The target is a bacterial ubiquitin Mut7-C domain-containing protein, possibly just one domain of it. The site spans several strands, a helical turn and nearby loops, including the glycine-rich tail. The binder is an antibody Fv, numbered sequentially along each chain rather than by an antibody scheme.

Target: MRVQVRLHASLRKYLPPDALDDTVVVELKPGATVADAIAALRIPPNHAKIAVVDGKQSDLEAPLEEGQQLSLFPPLAGGC

Starting design: VH: EVQLVESGGGLVQPGGSLRLSCAASGFTISDDYMHWVRQAPGKGLEWVASIDNFKDKTYYADSVKGRFTISADTSKNTAYLQMNSLRAEDTAVYYCARGEDEFIISYWGQGTLVTVSS VL: DIQMTQSPSSLSASVGDRVTITCRASQSSNLLVAWYQQKPGKAPKLLIYSNSIPYSGVPSRFSGSRSGTDFTLTISSLQPEDFATYYCQQSQNNLVTFGQGTKVEIK

In silico complex, binder last:
Amino acid sequence: MRVQVRLHASLRKYLPPDALDDTVVVELKPGATVADAIAALRIPPNHAKIAVVDGKQSDLEAPLEEGQQLSLFPPLAGGC
Amino acid sequence: EVQLVESGGGLVQPGGSLRLSCAASGFTISDDYMHWVRQAPGKGLEWVASIDNFKDKTYYADSVKGRFTISADTSKNTAYLQMNSLRAEDTAVYYCARGEDEFIISYWGQGTLVTVSS
Amino acid sequence: DIQMTQSPSSLSASVGDRVTITCRASQSSNLLVAWYQQKPGKAPKLLIYSNSIPYSGVPSRFSGSRSGTDFTLTISSLQPEDFATYYCQQSQNNLVTFGQGTKVEIK
């Protein structure tokens, strides 16, 4: 399945050089989770703490579906 | 701690120019958005301009395009707003703000007043 | 262009009341809306980002939600310090738009 992933804030350093609109399409196995998408992008787990799927906050263990839009954020202001 | 200190506001005639500065401390602006947002007396917030220092790109509200220029000097950790051809409707408090991206404007300065009056 | 229409423009409420403020987008899209609080003479403060995520240090009585093109800030039990003006904000293609604001007055 294919999921569009937008990387926000400091996570933009994990984008490929030719990414448009800070977005990369990630190909995942059916039933893959938000955490699987993070791992596929080689983002350290402690760097991507907040997920928004189709405009709604999601758990990192939540399954993804074909064509969804995922936004990932680092810990913001005191996230360390 | 994160701090943003605006300066350069004042009284200016219509058609005049001012340059605003925003000195940042507690973070490095080189990977962040910097925004200018203004508020006319008794009115709401109006976005003016942004610089994406990560992509080295600038963006402007239609009301200021061609008159205002946002810039940054990362070696001084400072953002600027060059305001030319000022009009009475540009009278406002001008806030500098840090954005982690275009959707999140997390830290705001206290603002600097610009008054454009004949 | 997506326009954000914020309502109401003002309201009066008592301490302990549930307060709801709405921003409506002019068309359906996958927007990420932020909410700001501004007290008189002060700079705005970020409350909620990405529709529903509270910013660090924001009291739990503040929550955000989306239903279709309606984006809502809710204060579950209004406190005296919540007297302020509230703004929604979206961005599309790096062009930022604020709602016109909602002034919350305590009776």

Binder residues are marked heavy or light. Every structure and outcome here is computed, and no affinity has been measured.

## Mutant 1

Does heavy Tyr33→Leu/Phe103→Tyr sacrifice binding strength? Yes, the prediction is weaker than for the starting design. In CDR-H3, heavy Tyr103 keeps the phenylalanine's packing against target Arg6 and His8 and adds a hydrogen bond to Arg6. Heavy 33, in CDR-H1, only grazes target Arg12 with either side chain. Heavy Glu100 loses contact with target Leu76, and neither change can be blamed separately.

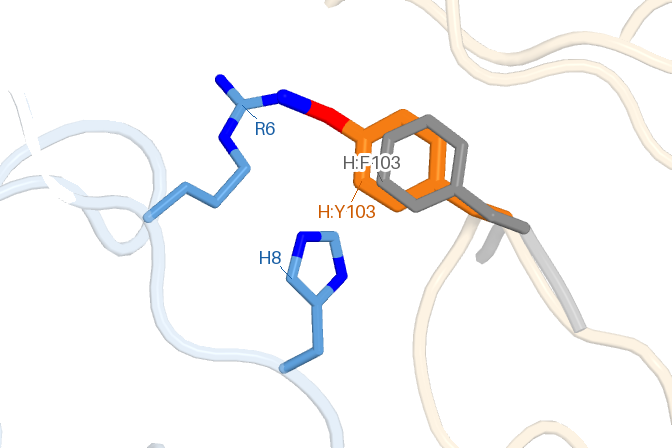
Heavy Phe103→Tyr beside target Arg6 and His8, with the old side chain gray, the new one orange and target residues blue. Here and below, any dashes link polar atoms that lie close in one sampled model; only those that persist from model to model count as bonds in the text.

## Mutant 2

What is the expected binding outcome of heavy Phe103→Asp? Probably diminished binding. The aspartate forms a salt bridge with target Arg6 but gives up the ring's packing on Arg6 and His8, while light Ile53 leaves target Val52. Here the charge pair apparently fails to repay the lost packing.

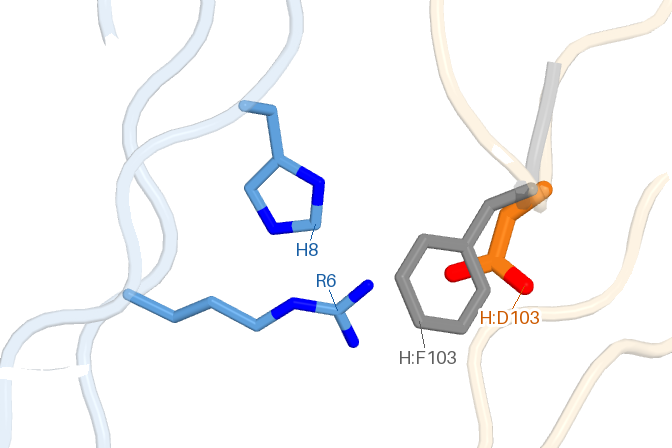
Heavy Phe103→Asp with target Arg6 and His8.

## Mutant 3

What would you predict for target engagement after light Tyr55→Asp? Probably much weaker engagement. The CDR-L2 tyrosine only brushes target Leu76 and Ala77, yet the mutant has no reliable modelled pose. Such faint contacts do not explain the drop.

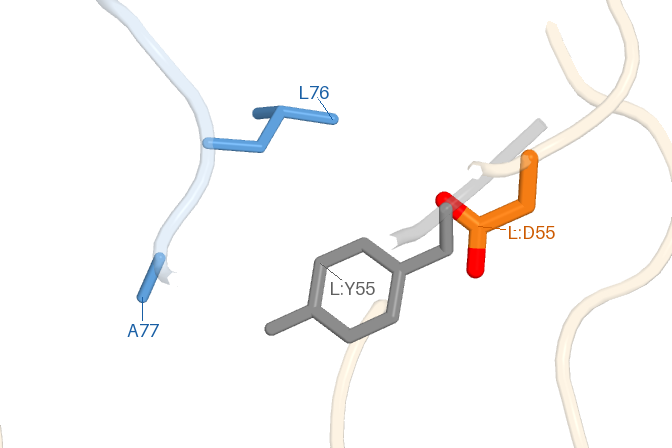
Light Tyr55→Asp with target Leu76 and Ala77.

## Mutant 4

Would ordering light Ser52→Asn give me a better binder? No, a much worse one is predicted. This CDR-L2 serine hardly reaches target Gln57, and with asparagine the complex cannot be placed with confidence. The larger side chain might disturb the loop, but the contacts offer no explanation.

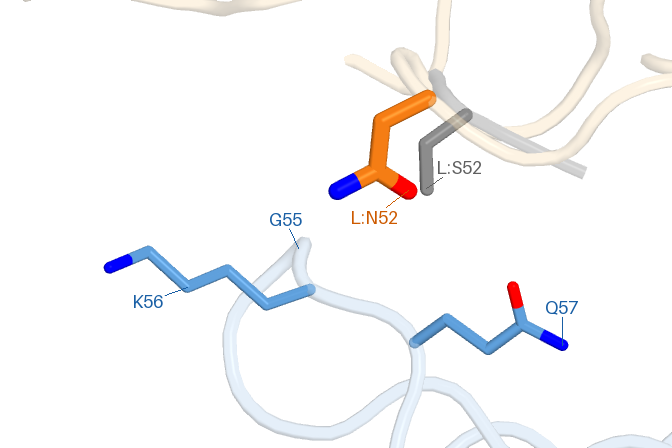
Light Ser52→Asn near target Gly55, Lys56 and Gln57.

## Mutant 5

I'm curious: does heavy Asp52→Leu hold the target more firmly? No, far less firmly, by prediction. The CDR-H2 aspartate makes a salt bridge with target Arg12, and the mutant has no dependable pose. Leucine cannot balance the arginine's charge, which suggests that this pairing anchors the interface.

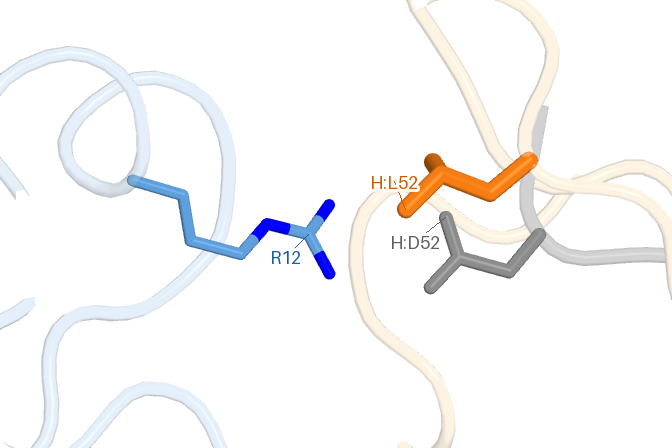
Heavy Asp52→Leu with target Arg12.

## Mutant 6

Is my colleague's hunch true that heavy Phe54→Tyr/Phe103→Asp/Tyr107→Asn with light Tyr49→Phe binds more poorly? No, it is predicted to bind more strongly, and it becomes the best design so far.

Heavy Tyr54 preserves the packing on target Arg12 and Lys13, and heavy Asp103 again trades packing for a salt bridge to Arg6. Heavy Asn107 drops a marginal contact with target Ala77. In the framework, light Phe49 keeps target Leu76 but releases Phe73. Elsewhere, heavy Tyr33 gains a hydrogen bond to Arg12, and heavy Glu100 packs against Ala77 and bonds to its backbone. Light Ser50 and Ile53 lose target Phe73 and Val52, respectively. Heavy Asp103 is unfavorable alone, so its company seems to matter.

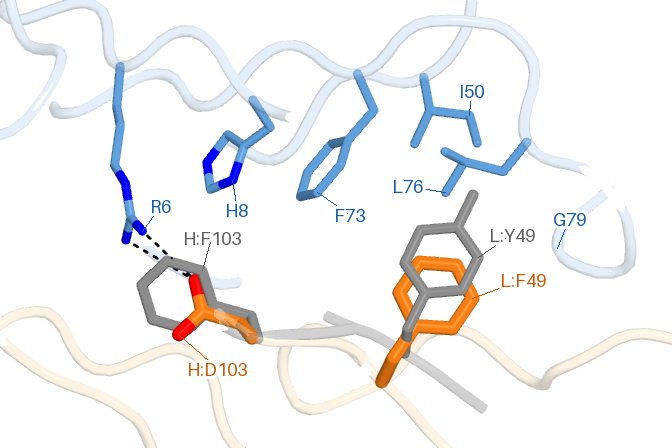
Light Tyr49→Phe and heavy Phe103→Asp with target Arg6, His8, Ile50, Phe73, Leu76 and Gly79.

## Mutant 7

Does heavy Tyr33→Ser with light Tyr55→Asp cost binding strength? Yes, predicted strength falls. Heavy Ser33 loses the tyrosine's hydrogen bond to target Arg12, presumably being too short, while light 55 rests against target Gly78 either way. Heavy Tyr54 gains a bond to the target's Lys13 backbone, but heavy Glu100 stops packing on Ala77. Either change could be responsible.

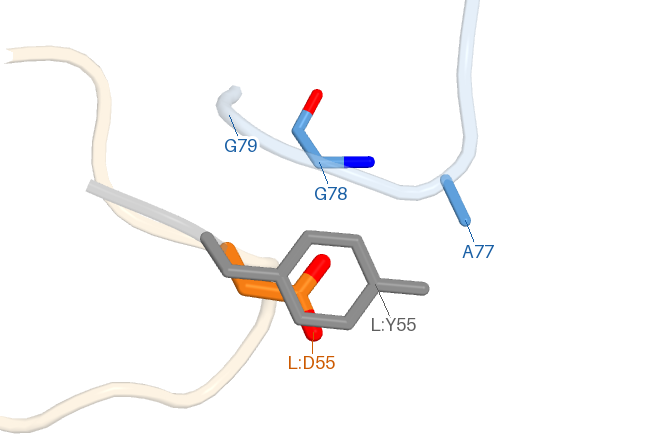
Light Tyr55→Asp with target Ala77, Gly78 and Gly79.

## Mutant 8

What outcome is expected from heavy Asp31→Leu/Asp101→Glu/Ile104→Lys with light Ser52→Asn? Probably greatly diminished binding, and no trustworthy pose emerges. Heavy Asp101 hydrogen-bonds to target His8 and the Ala9 backbone, an arrangement the longer glutamate may not fit. Lysine puts a charge where heavy Ile104 lies against hydrophobic target Phe73 and Leu76. Heavy Asp31 and light Ser52 make only glancing contacts, but the latter change is damaging alone in mutant 4 and might suffice here.

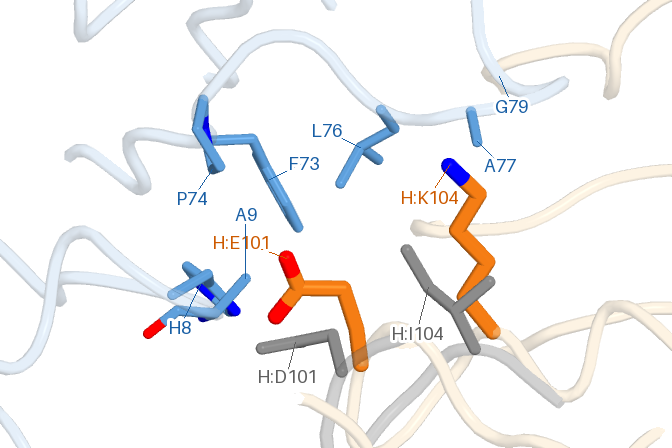
Heavy Asp101→Glu/Ile104→Lys, laid onto the earlier design's pose, with target His8, Ala9, Phe73, Pro74, Leu76, Ala77 and Gly79.

## Mutant 9

Can you predict how heavy Tyr33→His/Glu100→Lys with light Phe49→Gly/Ile53→Ser affects engagement? It probably weakens sharply, leaving the pose unresolved. Every replaced residue touches the target: heavy Tyr33 bonds to Arg12, heavy Glu100 holds Ala77, light Phe49 covers Leu76 and light Ile53 meets Gln57. The charge reversal and stripped nonpolar surface are plausible causes, but cannot be separated.

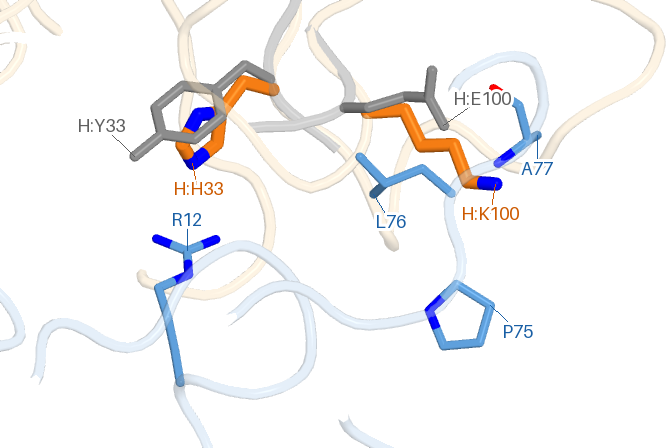
Heavy Glu100→Lys/Tyr33→His, laid onto the earlier design's pose, with target Arg12, Pro75, Leu76 and Ala77.

## Mutant 10

Would I get a better binder by ordering light Asn93→Arg? Yes, according to the prediction, and it is carried forward. This CDR-L3 position only skims target Asp21 before and after, so direct contacts do not account for the gain. A long, positive side chain near that carboxylate may supply electrostatic attraction.

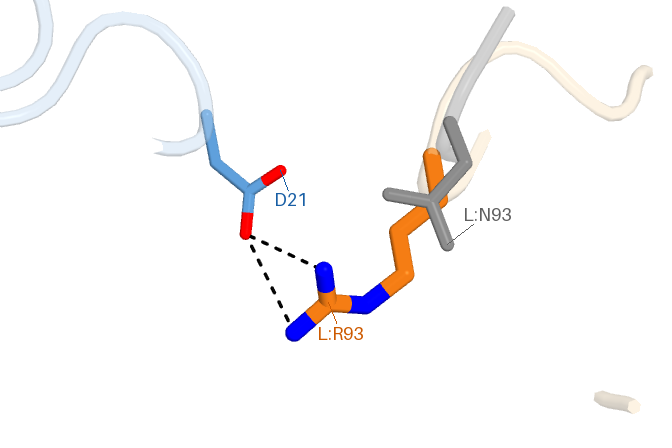
Light Asn93→Arg near target Asp21.

## Mutant 11

Does light Leu32→Gln/Ser56→Asn leave the target bound more firmly than the best design so far does? No, much less firmly in the model. In CDR-L1, light Leu32 sits loosely by target residues including Val52 and Phe73, whereas glutamine hydrogen-bonds to Ser71. Light Asn56 turns a faint tail contact into packing on target Gly78 and a bond to the Leu76 backbone.

Light Phe49 also gains target Phe73, and light Tyr55 bonds to the Ala77 backbone. However, light Asn30 loses its packing on target Gln69, and light Asn51 its bond to the Gly55 backbone. The new polar contacts may not repay those losses and the cost of shedding water.

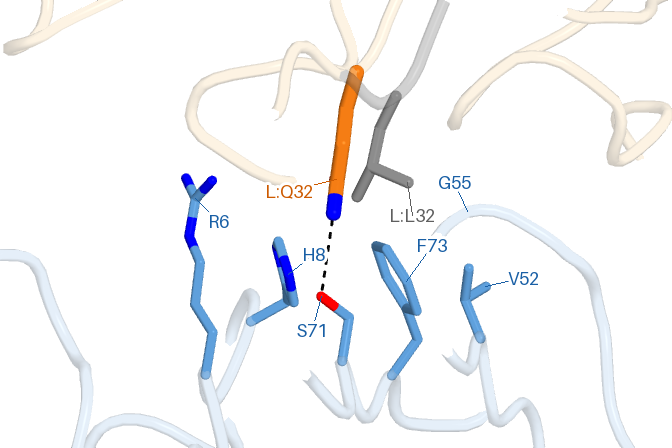
Light Leu32→Gln with target Arg6, His8, Val52, Gly55, Ser71 and Phe73.

## Mutant 12

My colleague thinks heavy Glu102→Ala/Asp103→Pro with light Phe49→Tyr/Gln92→Asp binds more poorly; do you agree? Yes, the prediction is far poorer. Heavy Glu102 and Asp103 both lose their salt bridges to target Arg6, the likeliest cause, and proline may also distort CDR-H3. Light Tyr49 keeps target Leu76 but leaves Gly78 and Gly79. Light 92 has no lasting target contact either way.

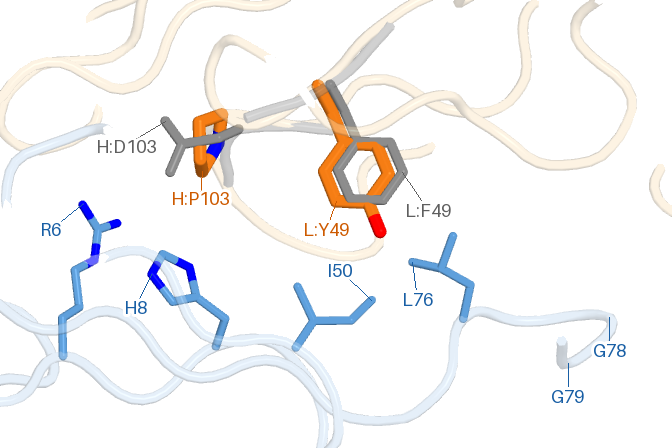
Light Phe49→Tyr and heavy Asp103→Pro with target Arg6, His8, Ile50, Leu76, Gly78 and Gly79.

## Mutant 13

Is binding strength sacrificed by light Phe49→Tyr/Tyr55→Asp? No, predicted strength improves, making this the best design so far. The restored light Tyr49 again keeps target Leu76 and leaves the glycines. Light Asp55 gives up packing on target Ala77, retains Gly78 and hydrogen-bonds to the Gly79 backbone, while heavy Glu100 gains a bond to the Gly78 backbone.

Carboxylates suit the exposed backbone amides of a glycine-rich tail. Yet the same light Tyr49 and Asp55 pair fares very badly in mutant 3, so any benefit appears to depend on the other changes accumulated since.

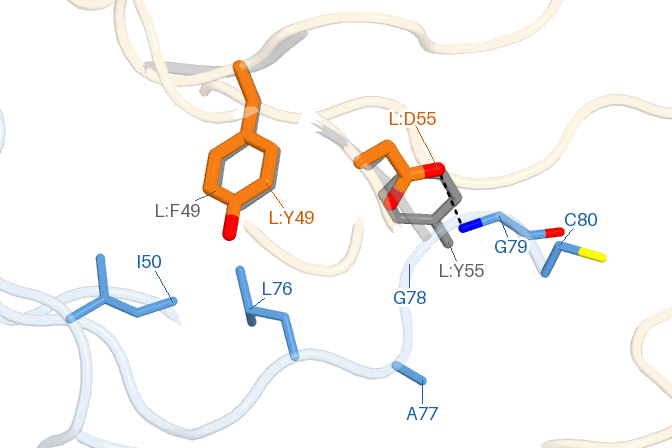
Light Phe49→Tyr/Tyr55→Asp with target Ile50, Leu76, Ala77, Gly78, Gly79 and Cys80.

## Mutant 14

What should we expect of heavy Tyr54→Leu/Asp103→Asn with light Asp55→Tyr/Arg93→Ser? Probably diminished binding. Heavy Asn103 loses the salt bridge to target Arg6, and light Ser93 loses the one that Arg93 by now makes with Asp21. Light Tyr55 packs against target Ala77 instead of Gly78, and the bonds to the Gly78 and Gly79 backbone disappear. Heavy Leu54 covers target Arg12 and adds Lys13, which also pairs with heavy Asp31, but these gains seem insufficient.

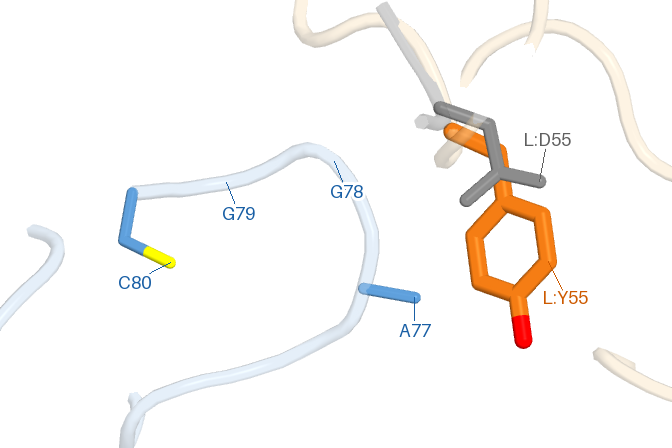
Light Asp55→Tyr with target Ala77, Gly78, Gly79 and Cys80.

## Mutant 15

What consequence would you predict for heavy Asp31→His with light Ile53→Ala? Probably far weaker engagement. Heavy 31 stays at the fringe of target Arg12. Light Ala53 loses most of the isoleucine's contact with target Gln57, although light Tyr49 picks up Ile50. Lost packing and one less negative charge near the basic helical turn may both contribute, but the contacts hardly explain so large a drop.

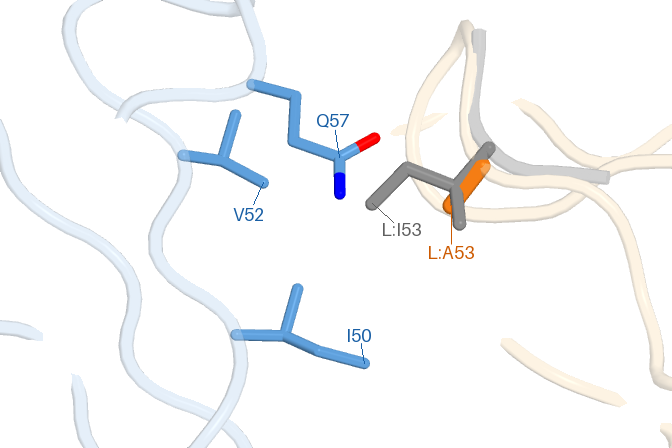
Light Ile53→Ala with target Ile50, Val52 and Gln57.

## What the predictions favor

The best design overall is mutant 13, which carries heavy Phe54→Tyr/Phe103→Asp/Tyr107→Asn and light Tyr55→Asp/Asn93→Arg relative to the start. Its predicted binding is far better, and its interface is modelled with confidence.

Final design: VH: EVQLVESGGGLVQPGGSLRLSCAASGFTISDDYMHWVRQAPGKGLEWVASIDNYKDKTYYADSVKGRFTISADTSKNTAYLQMNSLRAEDTAVYYCARGEDEDIISNWGQGTLVTVSS VL: DIQMTQSPSSLSASVGDRVTITCRASQSSNLLVAWYQQKPGKAPKLLIYSNSIPDSGVPSRFSGSRSGTDFTLTISSLQPEDFATYYCQQSQRNLVTFGQGTKVEIK

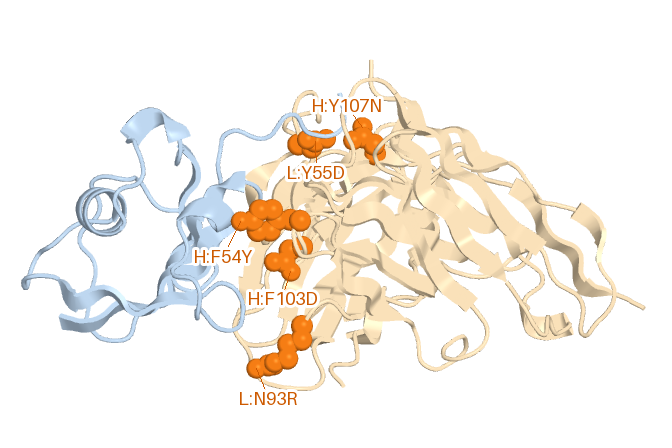
The final complex, with the target pale blue, the binder pale orange and side chains that differ from the start as orange spheres.

The predictions favor acids facing the target's arginines: heavy Asp52 at Arg12, supported by heavy Tyr33 and Tyr54, and heavy Glu102 and Asp103 at Arg6. Heavy Asp101 supplies hydrogen bonds to target His8 and Ala9. Positive side chains suit the target's acidic loop, with light Arg93 at Asp21 and heavy Lys55 at Asp22.

Target Phe73 and Leu76 take nonpolar packing from heavy Ile104 and a ring at light 49, while light Ile53 covers Gln57. The target's tail backbone takes hydrogen bonds from heavy Glu100 and light Asp55, although light Asp55, like heavy Asp103, is favored only in combination.

The predictions argue against removing the acids at the arginines, placing asparagine at light 52 and, less certainly, shrinking heavy Tyr33 or light Ile53. They also caution against assuming that an added hydrogen bond helps, or that a residue with little target contact is free to change.